Q: The target is the phosphohistidine phosphatase SixA from Acidithiobacillus: MQLVLVRHGKAEDPAARPSDLERELTTTGRSTVKGMAKGLRLCVSGKVVIWTSPLPRARQTADILANAFAVKKIREHDAIAAGDLEVLASDWRDLDPQPKALILVGHQPHLGNWAERLTGAVLPIKTAAALAVDLDEDNALSGMLRWYAHPKALAGLADH

The starting minibinder is: MSKEVLDNIDEITRKIVEVLFKDYDIRGVKANKNNIVTLEIEDGEVLFTFRLDKPIEEVEIKR

Modelled complex:
């Protein structure tokens, strides 16, 4: 199974809402995610499952991805926001049938910490960027980095 | 980008690399001990990082 980590798109300034929990994607953030989603669709083949942090900025990113992948259901998963990779791994092992790719939409610093824990790679994960990890077959929390892409790289792929 | 690098990555990764070299002024980075290649633009922004399918002793991107 390939694990695809996506950082949510650019969101409102922290002062724009009563709390950080309510921050939404900006117009620019939505446009960037739409562009990268077209490219990401070319990088991921077969059955795709999408999980997201329940926070609005992540859910809105996941909704754009679901539209691009023609995925009807998105799972909100509290462990993505909480940074609990072990809970996430326990749950993805129970996916039946196993998808070709699981897309996780989440936040820094958790995504960077997970990428390093799984692959040893230290990555400067930007908003709307994505990375792909080829997970090992066993229950071990390990894998190999396939790629990391800035949203410009993914959007560029779609435009050529 | 060297032919050796392009021959050791999958088709989609190759297409992304080719698009980036067409559209941006890429500095390029040597493969590290884990066969990881990083493509940066002039301001140090990382656009793409990818793993080679097999080790290459030296990978350099000519400008």
């Amino acid at each position: 199974m390939q694990l695809v980590l996506v950082r949510h798109g650019k969101a409102e300034d922290p002062a724009a809402r009563p709390s950080d929990l309510e921050r939404e994607l900006t117009t620019t953030g939505r446009s960037t995610v739409k562009g990268m989603a077209k490219g990401l669709r070319l990088c991921v083949s077969g059955k795709v499952v999408i999980w997201t942090s329940p926070l609005p900025r992540a859910r809105q990113t996941a909704d754009i991805l679901a539209n691009a992948f023609a995925v009807k259901k998105i799972r909100e998963h509290d462990a993505i926001a909480a940074g609990d990779l072990e809970v996430l791994a326990s749950d993805w092992r129970d996916l039946d049938p196993q998808p070709k790719a699981l897309i996780l939409v989440g936040h820094q610093p958790h995504l960077g910490n997970w990428a390093e824990r799984l692959t040893g790679a230290v990555l400067p994960i930007k908003t709307a960027a994505a990375l792909a990890v080829d997970l090992d077959e066993d229950n071990a929390l390990s894998g190999m980095l396939r790629w990391y892409a800035h949203p410009k790289a993914l959007a560029g792929l779609a435009d050529h | 980008m060297s032919k050796e690098v392009l021959d050791n990555i999958d088709e989609i990764t190759r297409k992304i690399v080719e698009v980036l070299f067409k559209d941006y002024d890429i500095r390029g980075v040597k493969a590290n001990k884990n066969n990881i290649v990083t493509l940066e633009i002039e301001d140090g922004e990382v656009l793409f990082t990818f793993r080679l399918d097999k080790p290459i002793e030296e990978v350099e991107i000519k400008r």

A: Every structure and binding outcome discussed here is a computational prediction, not a measurement.

Q: In the binder, helix residue Ile12 rests against target Cys43, and loop residue Tyr24 grazes target Lys152. Is Ile12Val with Tyr24Leu an upgrade?

A: No, a predicted downgrade, so the starting design remains the reference. Val12 still meets Cys43, but Leu24 makes no lasting contact, and binder Glu45 loses its salt bridge to Lys152. Either smaller side chain may fill the interface less well.

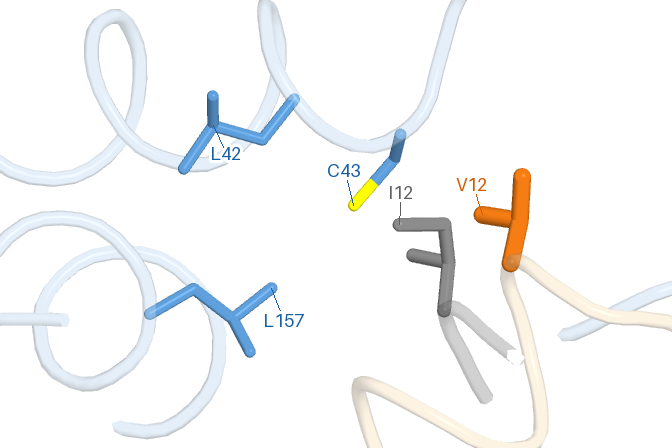
Ile12Val near target Leu42, Cys43 and Leu157, with the old side chain gray, the new one orange and target residues blue. Dashes in these pictures mark polar contacts in a single prediction; only those that persist from model to model count as bonds in the text.

Q: The binder's helical Lys15 brushes target Leu157, while its strand residue Leu47 lies against target His150, their backbones hydrogen-bonded. Up, down or flat for Lys15Tyr with Leu47Phe?

A: Flat, by prediction, so neither is kept. Phe47 retains those contacts and adds target Lys152 and Ala153, while Tyr15 only skims the surface. Losses elsewhere may offset the added packing.

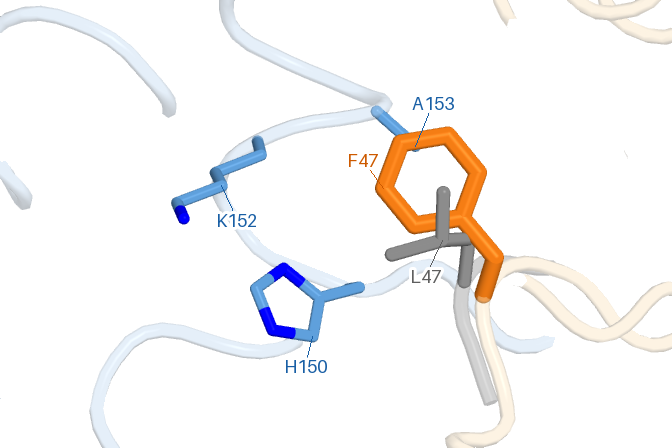
Leu47Phe beside target His150, Lys152 and Ala153.

Q: Binder loop residue Asp10 grazes target Arg146, and strand residue Val46 sits against target Pro124 and Tyr148. Is Asp10Gln with Val46Ile likely to gain or lose affinity?

A: Likely to lose a great deal. The binder can no longer be placed reliably, leaving no contacts to explain the loss.

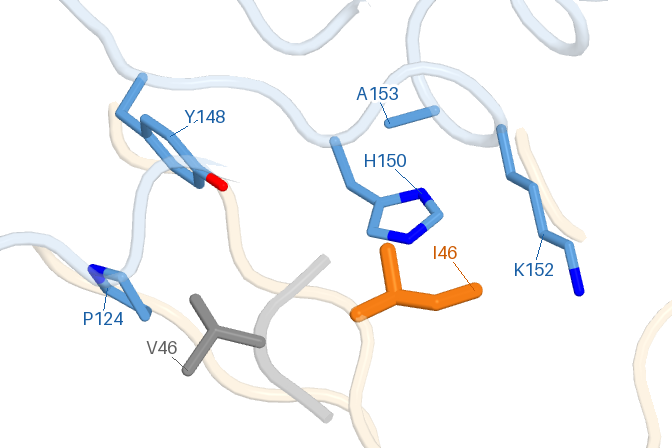
Val46Ile with target Pro124, Tyr148 and His150.

Q: On the binder's helix, Thr13 brushes target Trp147. On its strand, Thr49 contacts target Leu123 and pairs with target Tyr148. Would you expect Thr13Ala with Thr49Val to loosen the hold?

A: No, the predicted hold is about unchanged, and the reference stays. Ala13 loses touch, but Val49 preserves the packing and backbone bond, probably because valine resembles threonine in shape.

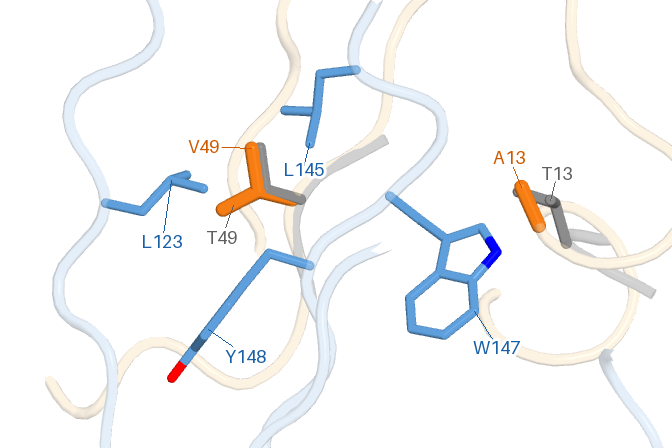
Thr49Val and Thr13Ala among target Leu123, Leu145, Trp147 and Tyr148.

Q: In the binder's strands, Ile36 lightly touches target Leu145, and Phe50 skims target Arg146 and Trp147. Would Ile36Tyr with Phe50Glu help or hurt?

A: Hurt badly, in the prediction, with no dependable binding arrangement. A charge in place of phenylalanine might disturb the binder's own packing, though Tyr36 could also be responsible.

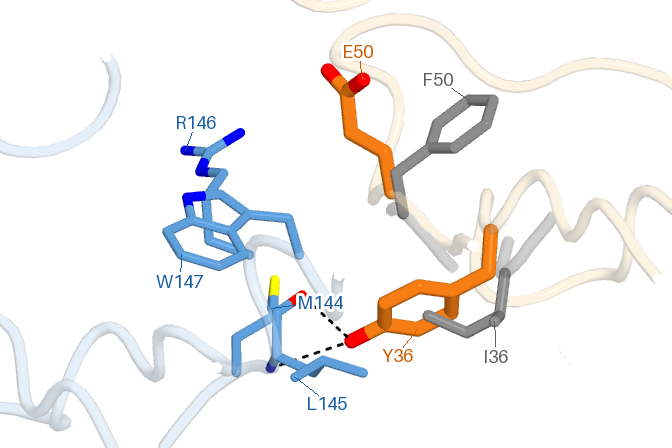
Phe50Glu and Ile36Tyr beside target Met144 through Trp147.

Q: Binder strand residue Glu45 hydrogen-bonds to target His150 and forms a salt bridge with target Lys152. Its neighbor Val46 meets target Pro124 and Tyr148. Is Glu45Asp with Val46Ile an upgrade?

A: No, a large predicted downgrade. Asp45 loses steady contact, plausibly because it is shorter. Ile46 keeps valine's partners, yet both mutants containing it fare very poorly, so it remains suspect.

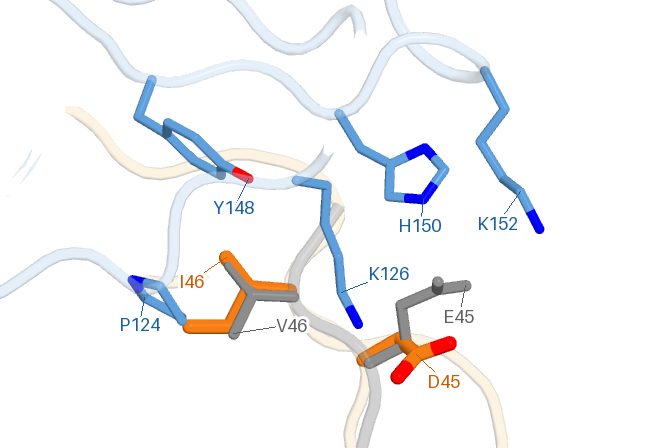
Val46Ile and Glu45Asp near target Pro124, Tyr148, His150 and Lys152.

Q: Along the binder's helix, Ile16 leans on target Leu157, and Asp23 hydrogen-bonds to target His160. Does binding go up, down or stay flat with Ile16Val and Asp23Ile?

A: Up, as modelled, and this mutant becomes the reference. Val16 keeps Leu157, while Ile23 covers target Gly156 and His160. Binder Tyr24 and Ile41 now engage target Lys152. A nonpolar side chain may suit the surface that glycine leaves open, though the credit cannot be divided between the replacements.

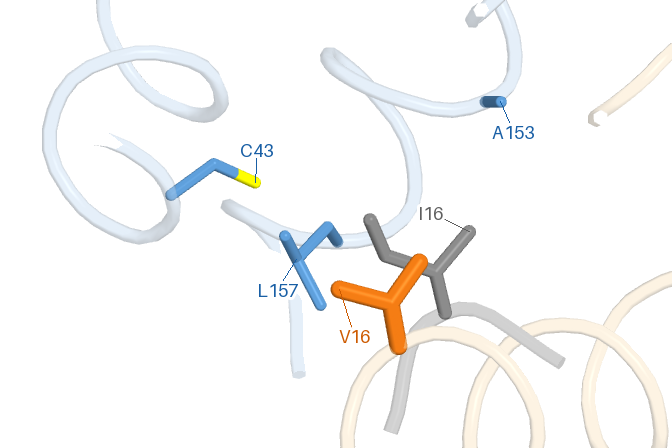
Ile16Val near target Cys43, Ala153 and Leu157.

Q: The binder's helical Glu18 has no lasting target contact, and its strand residue Ile41 rests on target Lys152. Should Glu18Lys with Ile41Thr gain or lose affinity?

A: It is likely to lose affinity. Lys18 stays out of contact, and Thr41 only grazes Lys152. The smaller, polar threonine probably covers lysine's hydrocarbon stem less well, although the charge reversal may contribute.

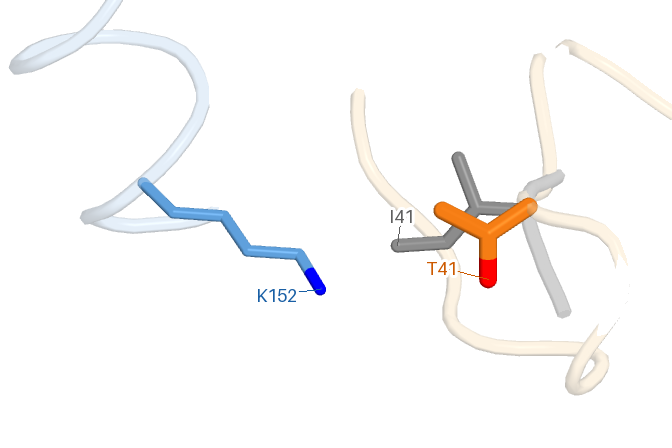
Ile41Thr beside target Lys152.

Q: Binder Ile23 covers target Gly156 and His160, and binder Glu45 engages target His150 and Lys152. Would Ile23Met with Glu45Gly loosen the hold?

A: Yes, it is predicted to loosen. Met23 keeps the same partners, but Gly45 loses its own, and binder Ile41 slips off Lys152. Glycine's flexibility may also unsettle the strand.

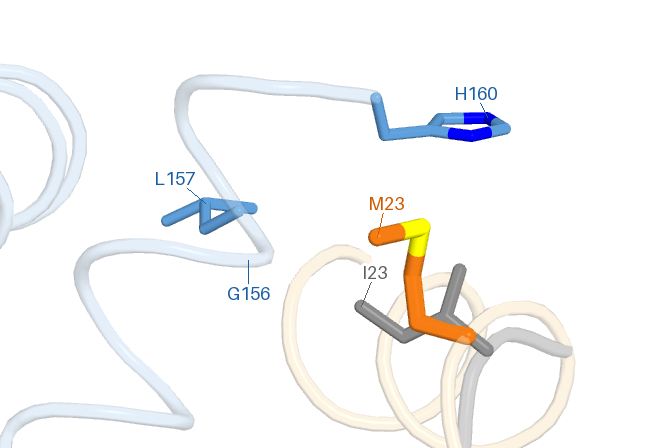
Ile23Met near target Gly156, Leu157 and His160.

Q: Starting from those same contacts, would Ile23His with Glu45Gln help or hurt?

A: Hurt, according to the prediction. His23 hydrogen-bonds to target His160 but leaves Gly156. Gln45 still lies against target His150, without the hydrogen bond or salt bridge. Either loss could matter.

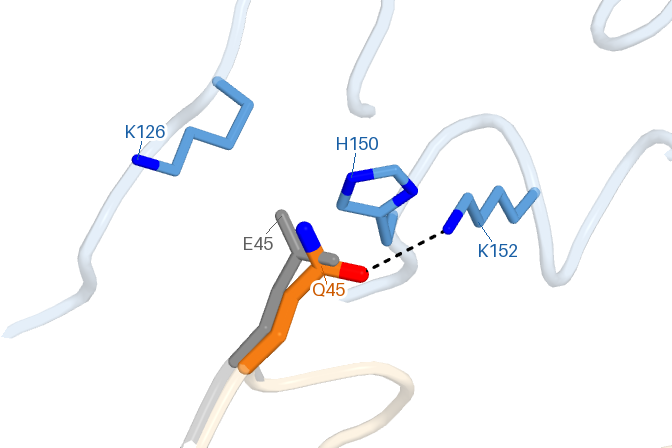
Glu45Gln near target Lys126, His150 and Lys152.

Q: Binder Thr13 skims target Arg146 and Trp147, while Ile23, farther along the helix, covers target Gly156 and His160. Is Thr13Tyr with Ile23Thr an upgrade?

A: No, a steep computed downgrade. Tyr13 bonds to the Arg146 backbone and Thr23 to His160, but Thr23 misses Gly156. Binder Asp10 loses a salt bridge to Arg146, and binder Ile12 and Ile41 lose their packing. The new hydrogen bonds apparently cannot compensate.

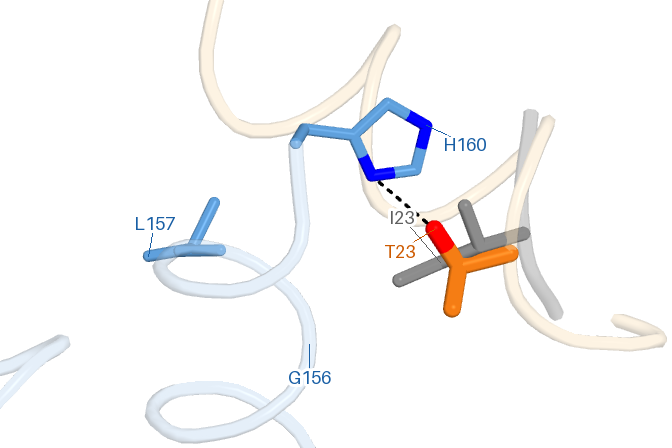
Ile23Thr beside target Gly156, Leu157 and His160.

Q: Binder Tyr24 lies on target Lys152 and bonds to its backbone, while binder Glu45 pairs with that lysine's charge and bonds to target His150. Up, down or flat for Tyr24Phe with Glu45Lys?

A: Flat, in the model, so the reference stands. Phe24 contacts target Lys152 and Ala153, and Lys45 rests on His150 despite the like charge nearby. The salt bridge seems dispensable here, perhaps because phenylalanine's packing compensates.

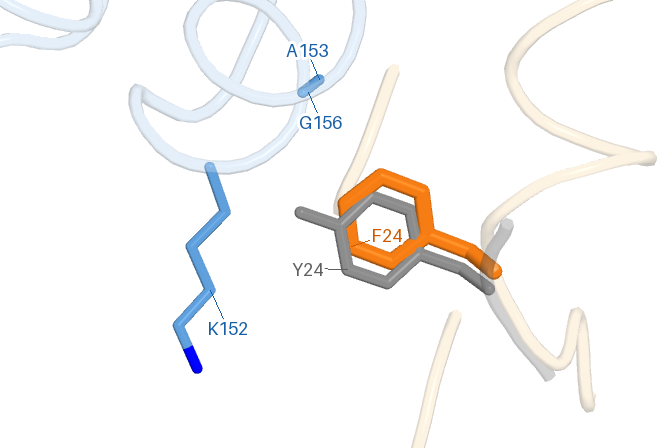
Tyr24Phe near target Lys152, Ala153 and Gly156.

Q: Binder Tyr24 and Ile41 both press against target Lys152. Is Tyr24Trp with Ile41Tyr likely to gain or lose affinity?

A: Likely to lose it. Trp24 keeps contact without the backbone bond, Tyr41 only brushes Lys152, and binder Glu45 and Leu47 lose their interactions with it. The larger rings may crowd this spot.

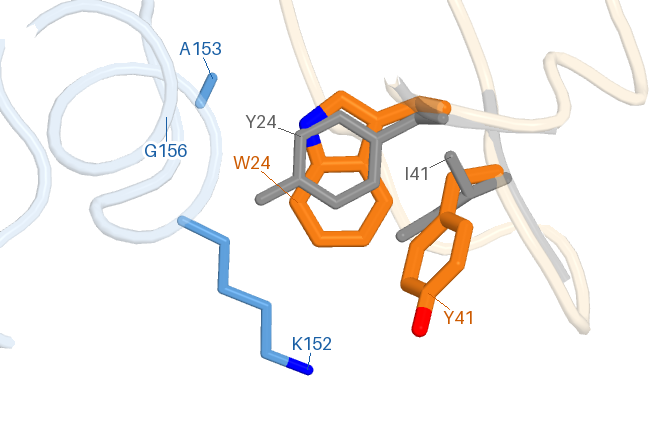
Tyr24Trp and Ile41Tyr around target Lys152, Ala153 and Gly156.

Q: The binder's helical Leu20 sits on target Ala153. Its strand residue Arg51 touches target Met144 and bonds to the backbones of target Leu145 and Arg146. Would Leu20Arg with Arg51Tyr loosen the hold?

A: Yes, the predicted hold loosens sharply, and no trustworthy placement emerges. Burying arginine against a small nonpolar residue could be costly, but Tyr51 may share the blame.

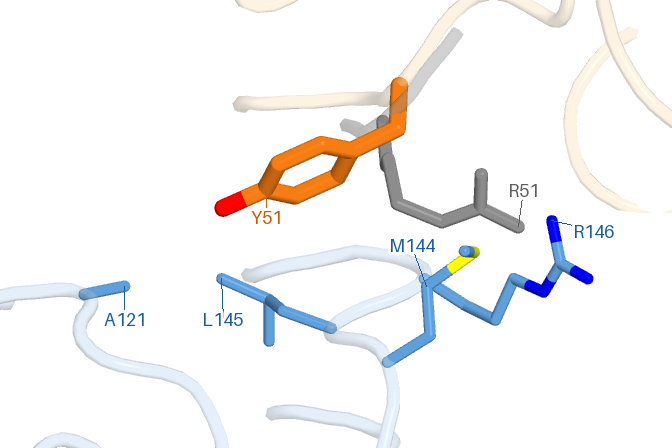
Arg51Tyr near target Ala121, Met144, Leu145 and Arg146.

Q: Binder Tyr24 bonds to the backbone of target Lys152, and binder Glu45 to target His150. Would Tyr24Arg with Glu45Tyr help or hurt?

A: It is predicted to hurt greatly. Tyr45 hydrogen-bonds to both target residues, but Arg24 hardly reaches Lys152, and binder Ile41 loses its packing there. A positive side chain is probably a poor substitute for a ring beside lysine.

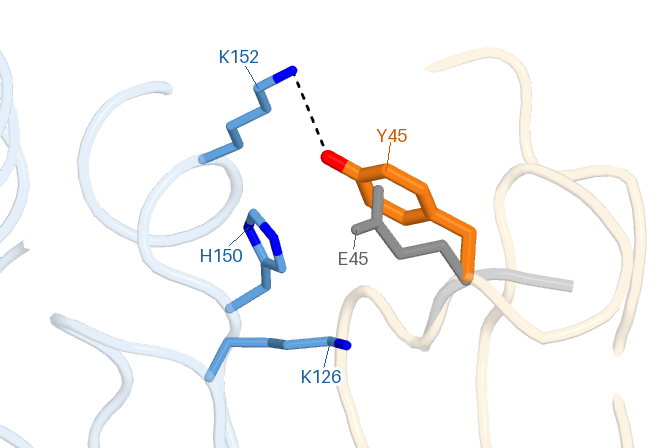
Glu45Tyr beside target Lys126, His150 and Lys152.

Q: Binder Ile23 covers target Gly156 and His160, and binder Arg51 runs along target Met144 through Arg146. Is Ile23Asp with Arg51Lys an upgrade?

A: No, a major predicted downgrade. Asp23 bonds to His160 but leaves Gly156, and binder Tyr24 and Ile41 release target Lys152. Lys51 keeps only Met144. Both ends of the interface appear to suffer, and positive charge alone does not preserve arginine's hydrogen bonds.

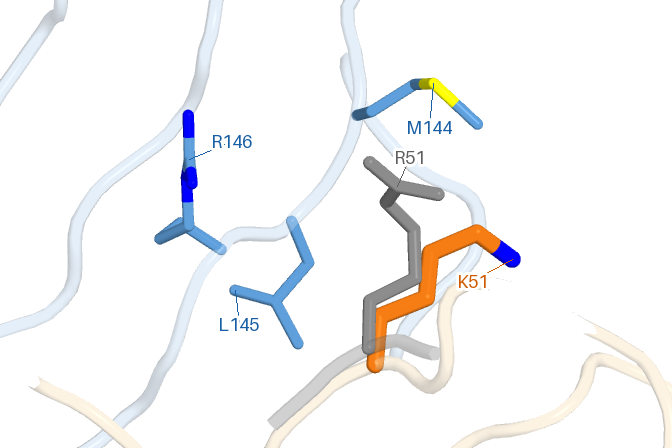
Arg51Lys beside target Met144, Leu145 and Arg146.

Q: With binder Leu20 on target Ala153, and binder Glu45 engaging target His150 and Lys152, should Leu20Arg with Glu45Gln gain or lose affinity?

A: It is expected to lose heavily, with no reliable docking position. Both Arg20 mutants behave this way, whereas the earlier Gln45 mutant keeps a defined interface, so arginine is the likelier cause.

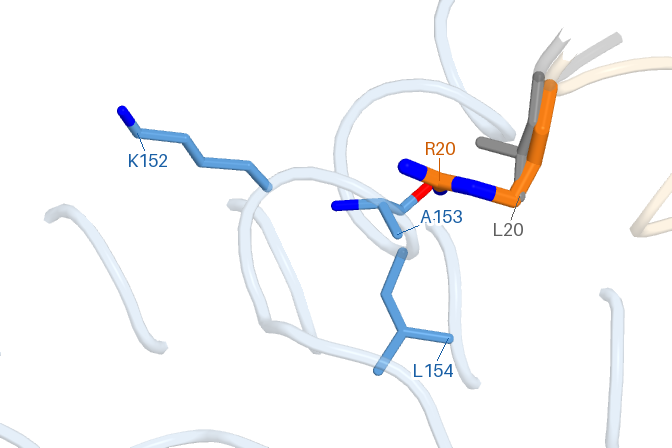
Leu20Arg near target Lys152, Ala153 and Leu154.

Q: Neither the binder's helical Lys22 nor its loop residue Glu57 steadily touches the target in the reference. Would Lys22Glu with Glu57Pro loosen the hold?

A: No, the predicted hold tightens, and both replacements are kept. Glu22 lies against target His160 and hydrogen-bonds to it, a natural pairing for a carboxylate and histidine. Pro57 makes no steady contact but might stiffen its loop, so either could contribute.

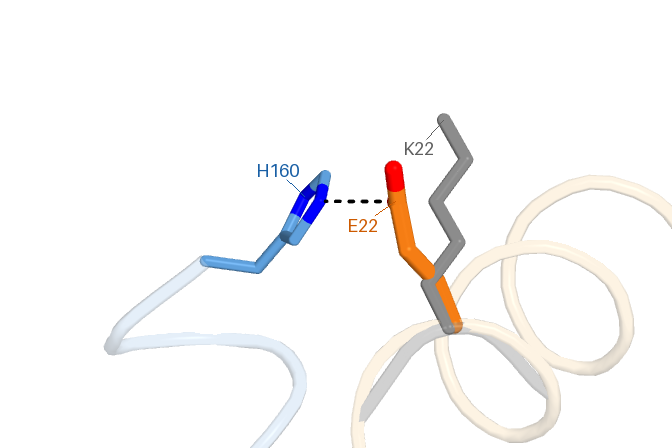
Lys22Glu beside target His160.

Q: Which design is best overall?

A: The one carrying Ile16Val, Lys22Glu, Asp23Ile and Glu57Pro, predicted to be far better than the start, with a confidently modelled interface: MSKEVLDNIDEITRKVVEVLFEIYDIRGVKANKNNIVTLEIEDGEVLFTFRLDKPIPEVEIKR

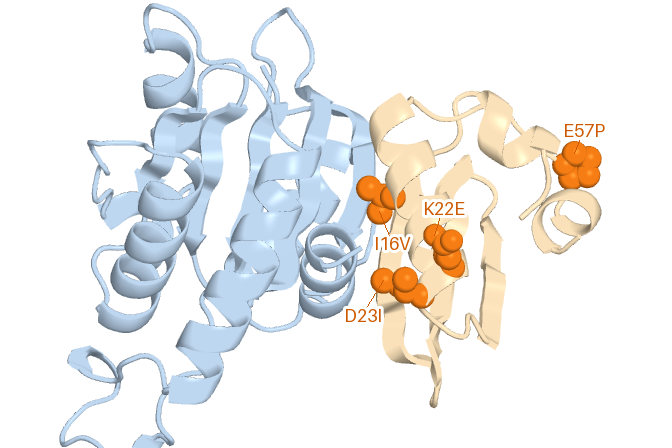
The final complex, with the target pale blue, the binder pale orange and side chains that differ from the start as orange spheres.

Q: What does this target want from a binder?

A: The predictions favor a binder strand whose Leu47, Thr49 and Arg51 pair with the backbones of target His150, Tyr148 and Arg146, with binder Val46 and Phe48 adding nonpolar packing. Phenylalanine appears tolerated at 47, and valine at 49.

On the binder's helix, they favor nonpolar residues at 12, 16, 19, 20 and 23, facing target Cys43, Ala153, Gly156 and Leu157, plus glutamate at 22 for target His160. Around target His150 and Lys152, they favor binder tyrosine or phenylalanine at 24, isoleucine at 41 and glutamate at 45, though lysine there is tolerated alongside Phe24.

The clearest thing to avoid in the binder is arginine at 20. Mutants with polar residues at 23, arginine at 24, short residues at 45, isoleucine at 46, glutamate at 50 or substitutes for Arg51 also fare worse. Because the replacements come in pairs, each single-position preference remains an inference.